# Design review: a nanobody against ThiS

The starting design is a nanobody (VHH) that rests all three CDR loops against the thiamine biosynthesis protein ThiS from Rhodospirillales. All structures and outcomes described here are computed predictions, and none has been measured.

Target sequence: MSEITSATRPDTIRVTVNGEARHLPQGASLVALLAELGLDTRKVAVERNEEIVPRSTYAATRLEAGDSLEIVHFIGGG

Starting design: EVQLVESGGGLVQPGRSLTLSCAASGFISDDYVVGWYRQAPGKQRELVAAILGDGTNYADSVKGRFTISRDNAKNSIYLQMNSLRPEDTALYYCARYDIDSPNSEPVWGQGTQVTVSS

Co-folded model of the target and the binder:
Amino acid sequence: MSEITSATRPDTIRVTVNGEARHLPQGASLVALLAELGLDTRKVAVERNEEIVPRSTYAATRLEAGDSLEIVHFIGGG
Amino acid sequence: EVQLVESGGGLVQPGRSLTLSCAASGFISDDYVVGWYRQAPGKQRELVAAILGDGTNYADSVKGRFTISRDNAKNSIYLQMNSLRPEDTALYYCARYDIDSPNSEPVWGQGTQVTVSS
């Protein structure tokens, strides 16, 4: 008779960044996350769920609840 | 198509130094992550040091003792290892991967053994 409307579209999603939880807006891109972390996309390498994310796709990569991200930051140089 | 060949490993006493070399058969330009990994028996492979462009990343356990460098003219990367400890004993691998390409897989060398023992 009644169909329960799903309320599973929260305003935020939870991901893990280097082993620590972080809440992001639903639909957040990887490039937006990197910008919020203050990281230069030319100086990082990112694995999403144990797969390398090509830097050319950061803007098009939409994060999902439960994503596990490993971000390596390369320090120094000019 | 790219091949990596490590050299410079050996048996050394604690406190001594070694330099590892990795020769690449292709370009190791600024758009690649290149670096050194190690694997001790019964342990998972771990990152030791890596370069992307002018930037570096070091494992906490080697900071201040190890230095990675790159010579683009020779298509080579080096790992200077100072103040060696028994826990540095491992098979050391050179690796390269393209962080701009979909489906990129690291290219690995065969490894060079470093054994630190008195």
């Amino acid at each position: 008779m009644s169909e329960i409307t799903s309320a599973t579209r929260p305003d935020t999603i939870r991901v893990t960044v280097n082993g620590e939880a972080r809440h992001l807006p639903q639909g957040a891109s990887l490039v937006a996350l990197l910008a919020e972390l203050g990281l230069d996309t030319r100086k990082v390498a990112v694995e999403r769920n144990e797969e390398i994310v090509p830097r050319s796709t950061y803007a098009a990569t939409r994060l999902e609840a439960g994503d596990s991200l490993e971000i390596v930051h390369f320090i120094g140089g000019g | 198509e790219v091949q990596l060949v490590e050299s410079g490993g050996g048996l050394v006493q604690p406190g001594r130094s070694l330099t590892l070399s990795c020769a690449a058969s292709g370009f190791i330009s600024d758009d690649y992550v290149v670096g050194w990994y190690r694997q001790a028996p019964g342990k998972q492979r771990e990152l030791v040091a890596a370069i992307l462009g002018d930037g570096t990343n070091y494992a906490d356990s080697v900071k201040g003792r190890f230095t990675i460098s790159r010579d683009n003219a020779k298509n080579s990367i080096y790992l200077q290892m100072n103040s060696l400890r028994p826990e540095d004993t491992a098979l050391y691998y050179c690796a390269r991967y393209d962080i701009d390409s979909p489906n990129s897989e690291p290219v690995w060398g065969q490894g060079t053994q470093v054994t630190v023992s008195s």

Residues are numbered sequentially along each chain, not by an antibody scheme. On one side of the interface, the binder's Val33, Ala50, Leu52 and Asn57 surround target Phe74, while CDR2 follows the target's last strand toward its glycine tail. On the other, CDR3 covers target Ile52, Pro54 and Arg55, and the binder's Asp31 and Asp100 form salt bridges with that arginine.

## CDR2 and the glycine tail

The first variant puts threonine in place of Gly55 in CDR2, and predicted affinity is far lower. The glycine only grazes target Phe74, Ile75 and Gly76, and with threonine the binder cannot be placed reliably. The loop may need a backbone shape that glycine allows, or it may lack room for a branched side chain.

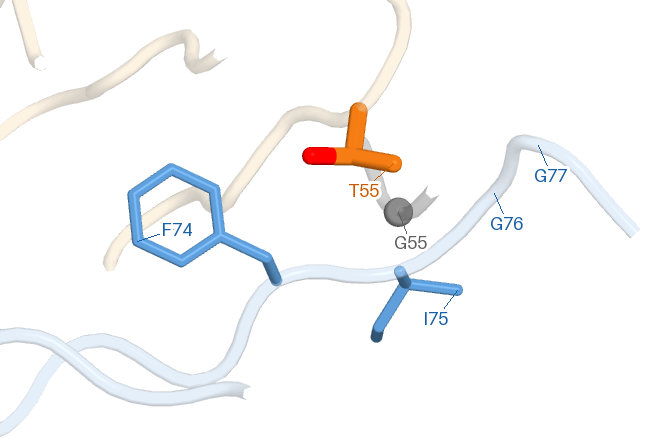
Threonine in place of binder Gly55 near target Phe74, Ile75 and Gly76, with the old residue gray, the new one orange and the target's residues blue. Here and below, any dashes link polar atoms that lie close in one sampled model; a bond that most other predictions lack is treated as absent in the text.

With glutamate in place of Asp54 in CDR2, predicted binding is unchanged. Both residues lie against target Gly77, and glutamate adds a hydrogen bond to the backbone of Gly78. A bond to a presumably mobile chain end may be worth little.

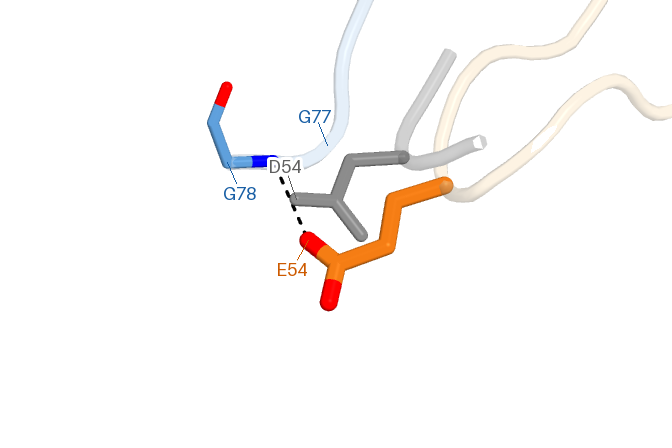
Glutamate in place of binder Asp54, beside target Gly77 and Gly78.

## CDR3 over target Ile52, Pro54 and Arg55

Glutamate in place of Asp100 in CDR3 comes out level with the starting design in the prediction. It keeps the salt bridge to target Arg55 and adds packing against that residue, while binder Asp54 gains a backbone hydrogen bond with target Gly77. The extra contacts bring no evident benefit, and the starting design stays.

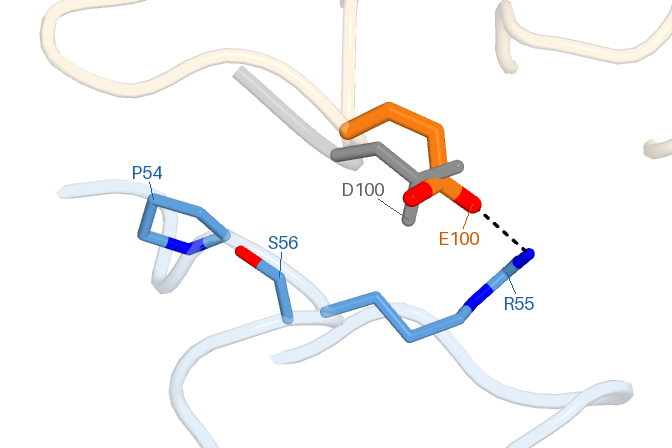
Glutamate in place of binder Asp100, with target Pro54, Arg55 and Ser56.

Proline in place of Ser104 in CDR3 is predicted to boost binding. Serine hardly reaches target Ile52, whereas the proline ring settles against both Ile52 and Pro54. A nonpolar ring suits these nonpolar neighbours and may also steady the loop. This variant becomes the best design so far.

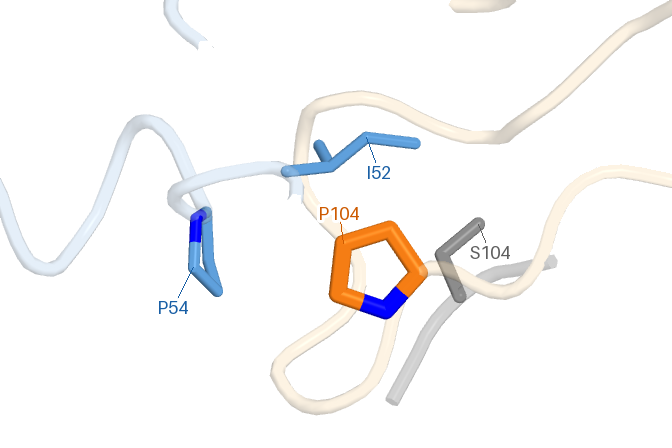
Proline in place of binder Ser104, next to target Ile52 and Pro54.

## CDR2 along the target's C-terminal stretch

Threonine in place of Leu52 in CDR2 brings a large predicted loss. Both side chains contact target Phe74, so the contacts alone do not explain it. The shorter, more polar threonine may cover the aromatic ring less well.

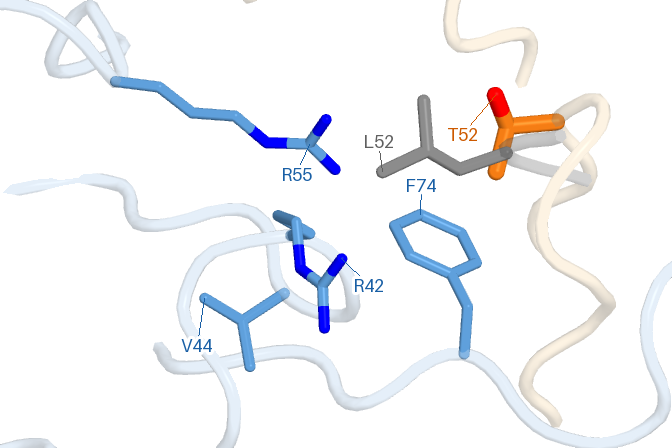
Threonine in place of binder Leu52, with target Arg42, Val44, Arg55 and Phe74.

Glycine in place of the binder's Asp54 leaves predicted affinity about the same. In the best design so far, aspartate touches target Gly77 and hydrogen-bonds to the backbone of Gly78. Glycine trades these contacts for a backbone hydrogen bond with Gly77, which suggests that the side chain is dispensable. The mutation is not kept.

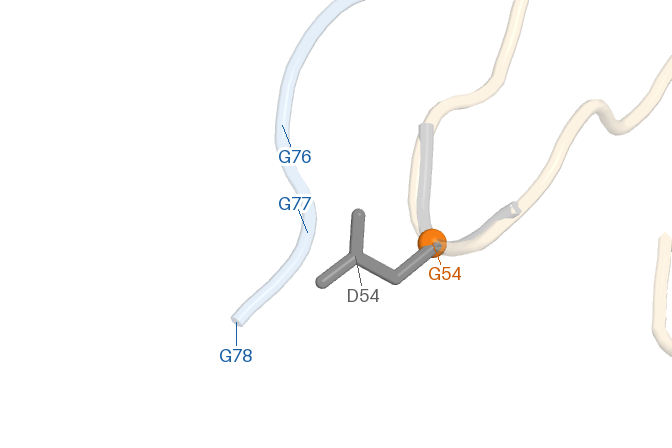
Glycine in place of binder Asp54, alongside target Gly76, Gly77 and Gly78.

A variant with isoleucine in place of Asn57 in CDR2 comes out far behind in the prediction. Asparagine rests against target Val72 and Phe74 and hydrogen-bonds to the backbone of His73. With isoleucine, no dependable arrangement of the complex emerges. Its side chain cannot make that bond, which probably helps align CDR2 with the target strand.

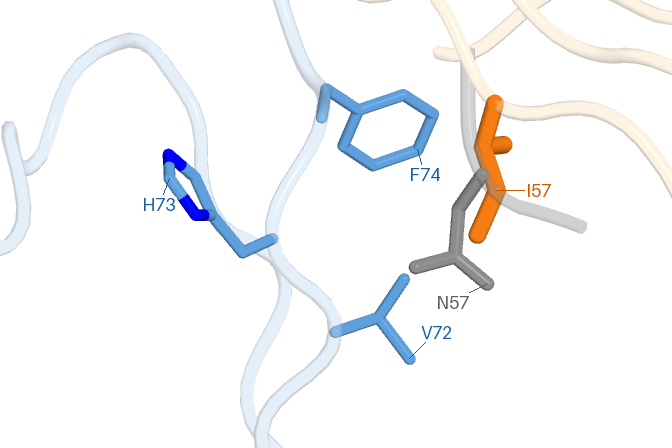
Isoleucine in place of binder Asn57, with target Val72, His73 and Phe74.

## The CDR3 and CDR1 flanks

Asparagine in place of the binder's Pro104 is predicted to diminish binding. Close contact with target Ile52 and Pro54 fades to a light touch, and a new backbone hydrogen bond between binder Asp100 and target Ser56 does not compensate. Like serine, asparagine seems a poorer match for this nonpolar patch, so proline stays.

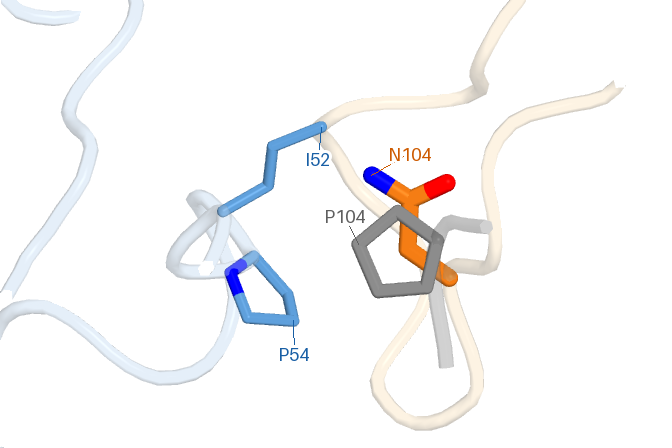
Asparagine in place of binder Pro104, next to target Ile52 and Pro54.

With serine in place of Asp31 in CDR1, predicted binding is improved. Although Asp31 pairs with target Arg55 in the starting design, it has no stable target contact in the best design so far, and serine has none either. The contacts therefore leave the gain unexplained. Ser31 is carried forward with Pro104.

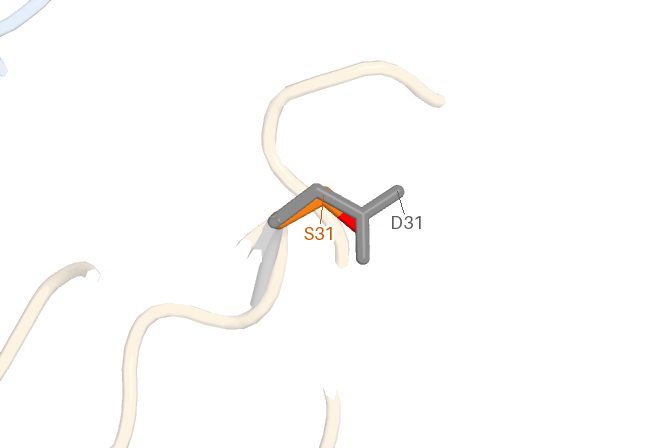
Serine in place of binder Asp31, with no target residue near enough to be drawn.

## Between target Phe74 and Arg55

Asparagine in place of the binder's Leu52 makes predicted affinity much lower. It still touches target Phe74, but the surrounding contacts shift: binder Asn57 loses its packing against Phe74 and gains some against target His73, binder Asp54 leaves target Gly77, and framework Tyr37 gains a hydrogen bond to target Glu47. Together with the threonine variant, this suggests that the position needs leucine's hydrophobic bulk.

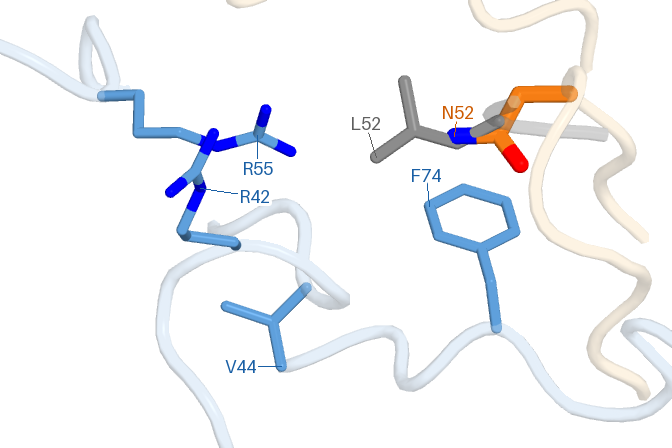
Asparagine in place of binder Leu52, with target Arg42, Val44, Arg55 and Phe74.

Predicted binding is sharply reduced by aspartate in place of Ile99 in CDR3. Isoleucine nestles against target Ala45 and Arg55 and shares a backbone hydrogen bond with the arginine. Aspartate keeps that bond and adds a salt bridge to Arg55, but gives up the packing. The charge pair probably cannot repay the lost nonpolar contact and the cost of drawing a carboxylate out of water.

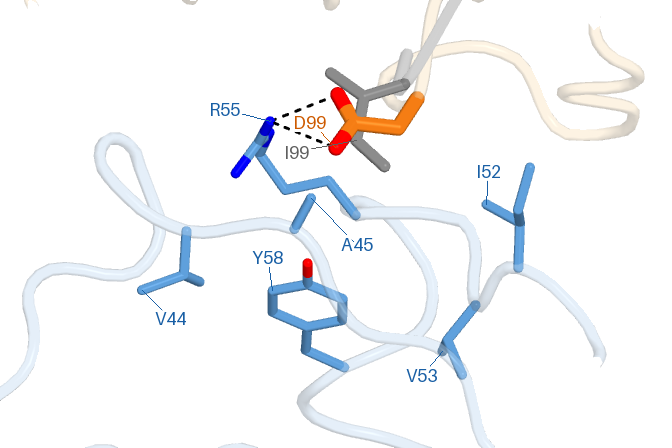
Aspartate in place of binder Ile99, among target Ala45, Ile52, Arg55 and Tyr58.

Phenylalanine in place of the binder's Ile99 also gives a large predicted loss. It retains isoleucine's contacts and reaches target Val46 and Ile52 as well, while binder Leu52 gains contact with target Lys43. These additions do not explain the loss, though the broad, rigid ring may fit awkwardly. Shape appears to matter here as well as hydrophobicity, and Ile99 stays.

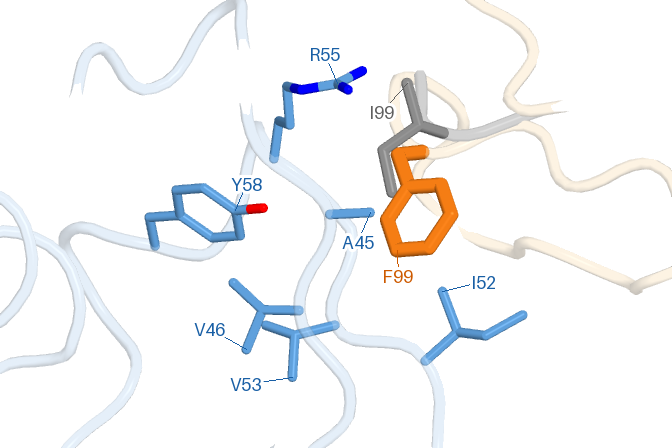
Phenylalanine in place of binder Ile99, among target Ala45, Val46, Ile52 and Arg55.

## The CDR2 turn beside target Gly77

Glutamate in place of Asp54, now in the binder carrying Ser31 and Pro104, again leaves predicted binding unchanged. As before, it keeps the contact with target Gly77 and adds a hydrogen bond to the backbone of Gly78.

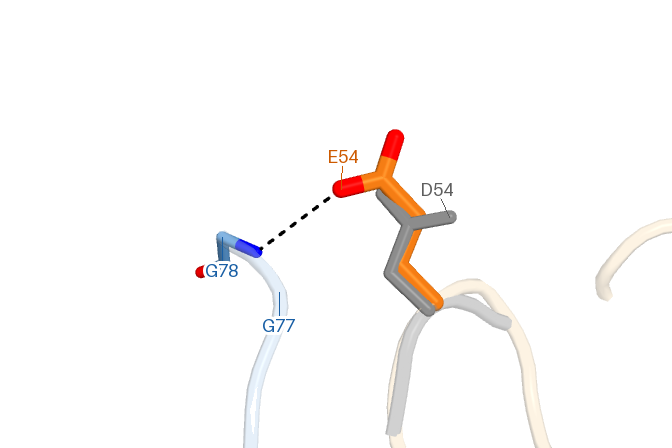
Glutamate in place of binder Asp54, near target Gly77 and Gly78.

Asparagine in place of the binder's Asp54 is likewise neutral in the prediction. It lies against target Gly77 just as aspartate does, so the negative charge seems unnecessary. The best design so far keeps Asp54.

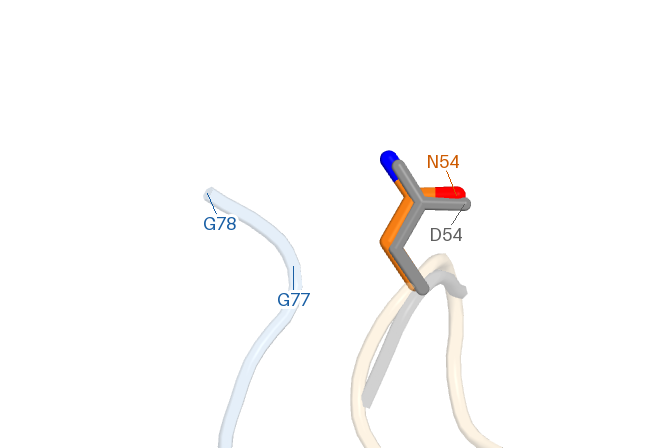
Asparagine in place of binder Asp54, beside target Gly77 and Gly78.

## Across the target's strands, from Glu47 to Phe74

Arginine in place of Pro106 in CDR3 comes out ahead in the prediction. Proline contacts target Ile52, and arginine preserves that contact while forming a salt bridge with target Glu47. Its hydrocarbon stem and charged tip plausibly suit a spot where nonpolar and acidic residues adjoin. Although binder Asn57 loses its packing against target Phe74, this variant becomes the best design so far.

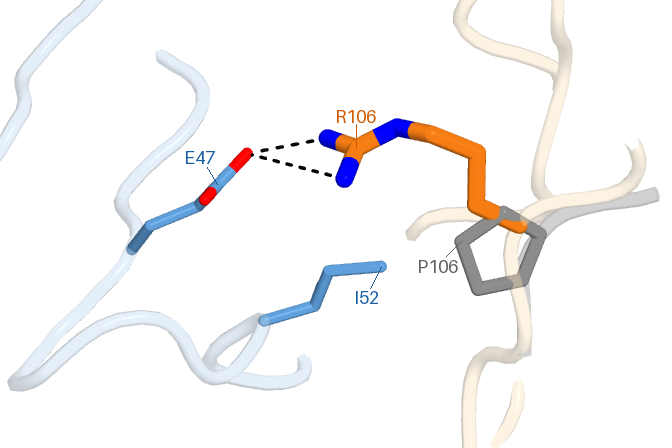
Arginine in place of binder Pro106, with target Glu47 and Ile52.

With alanine in place of Val33 in CDR1, predicted affinity is lower. Valine sits against target Phe74, whereas alanine only skims it. The smaller side chain probably leaves a gap beside the ring, and valine is retained.

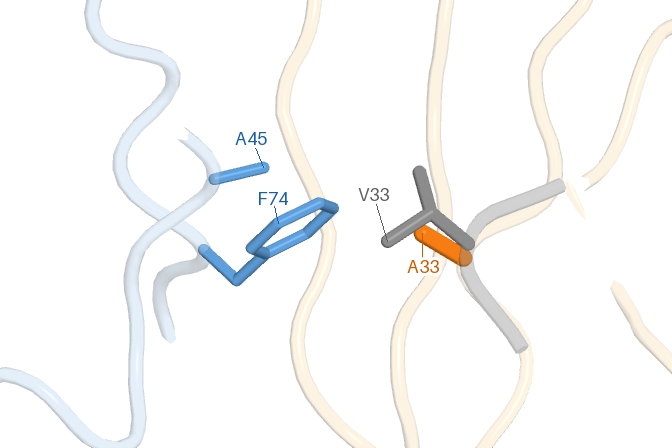
Alanine in place of binder Val33, near target Ala45 and Phe74.

Lysine in place of the binder's Arg106 makes no appreciable difference to predicted binding. It keeps both the salt bridge to target Glu47 and the contact with Ile52, suggesting that either long, positive side chain serves. Arginine stays.

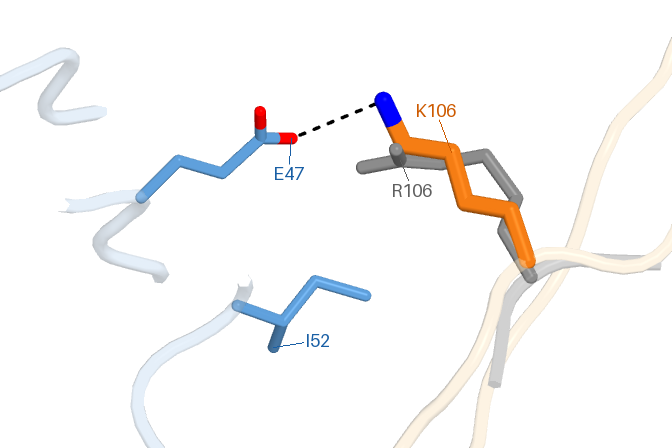
Lysine in place of binder Arg106, with target Glu47 and Ile52.

## The whole interface

The best design overall carries serine in place of Asp31, proline in place of Ser104 and arginine in place of Pro106. Its predicted affinity is far higher than that of the starting design, and its interface is modelled with confidence.

Final design: EVQLVESGGGLVQPGRSLTLSCAASGFISDSYVVGWYRQAPGKQRELVAAILGDGTNYADSVKGRFTISRDNAKNSIYLQMNSLRPEDTALYYCARYDIDSPNPERVWGQGTQVTVSS

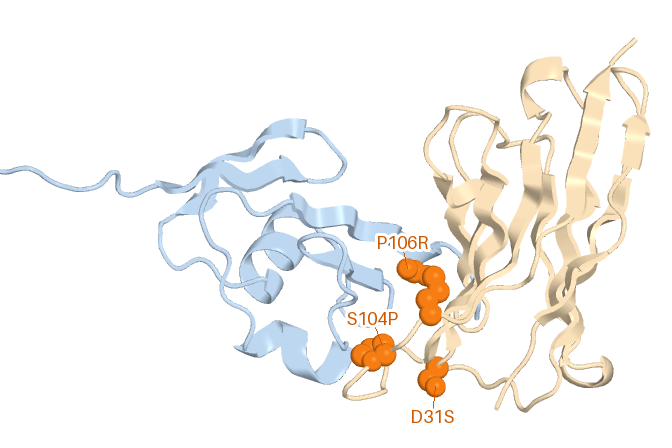
The final complex, with the target pale blue, the binder pale orange and the side chains that differ from the start as orange spheres.

Around target Phe74, the predictions favor hydrophobic side chains of sufficient size, namely the binder's Val33 and Leu52. Binder Ala50 also meets that ring, and framework Leu47 meets target Val72, though neither is varied. Along the same strand, the predictions favor keeping binder Gly55 and the Asn57 hydrogen bond to target His73. Between them, binder Thr56 pairs backbone to backbone with target Ile75.

In CDR3, they favor isoleucine at position 99 against target Ala45 and Arg55, proline at 104 against target Ile52 and Pro54, and arginine or lysine at 106 to reach target Glu47. Either acidic residue at binder position 100 pairs with target Arg55. Elsewhere in the binder, serine is preferred to aspartate at 31 for no clear structural reason, and position 54 tolerates every residue tried.

The binder mutations to avoid, according to the predictions, are a smaller side chain at 33, small polar residues at 52 or 104, threonine at 55, isoleucine at 57, and an acid or a bulky ring at 99. Extra hydrogen bonds to the target's glycine tail bring no predicted gain in these variants.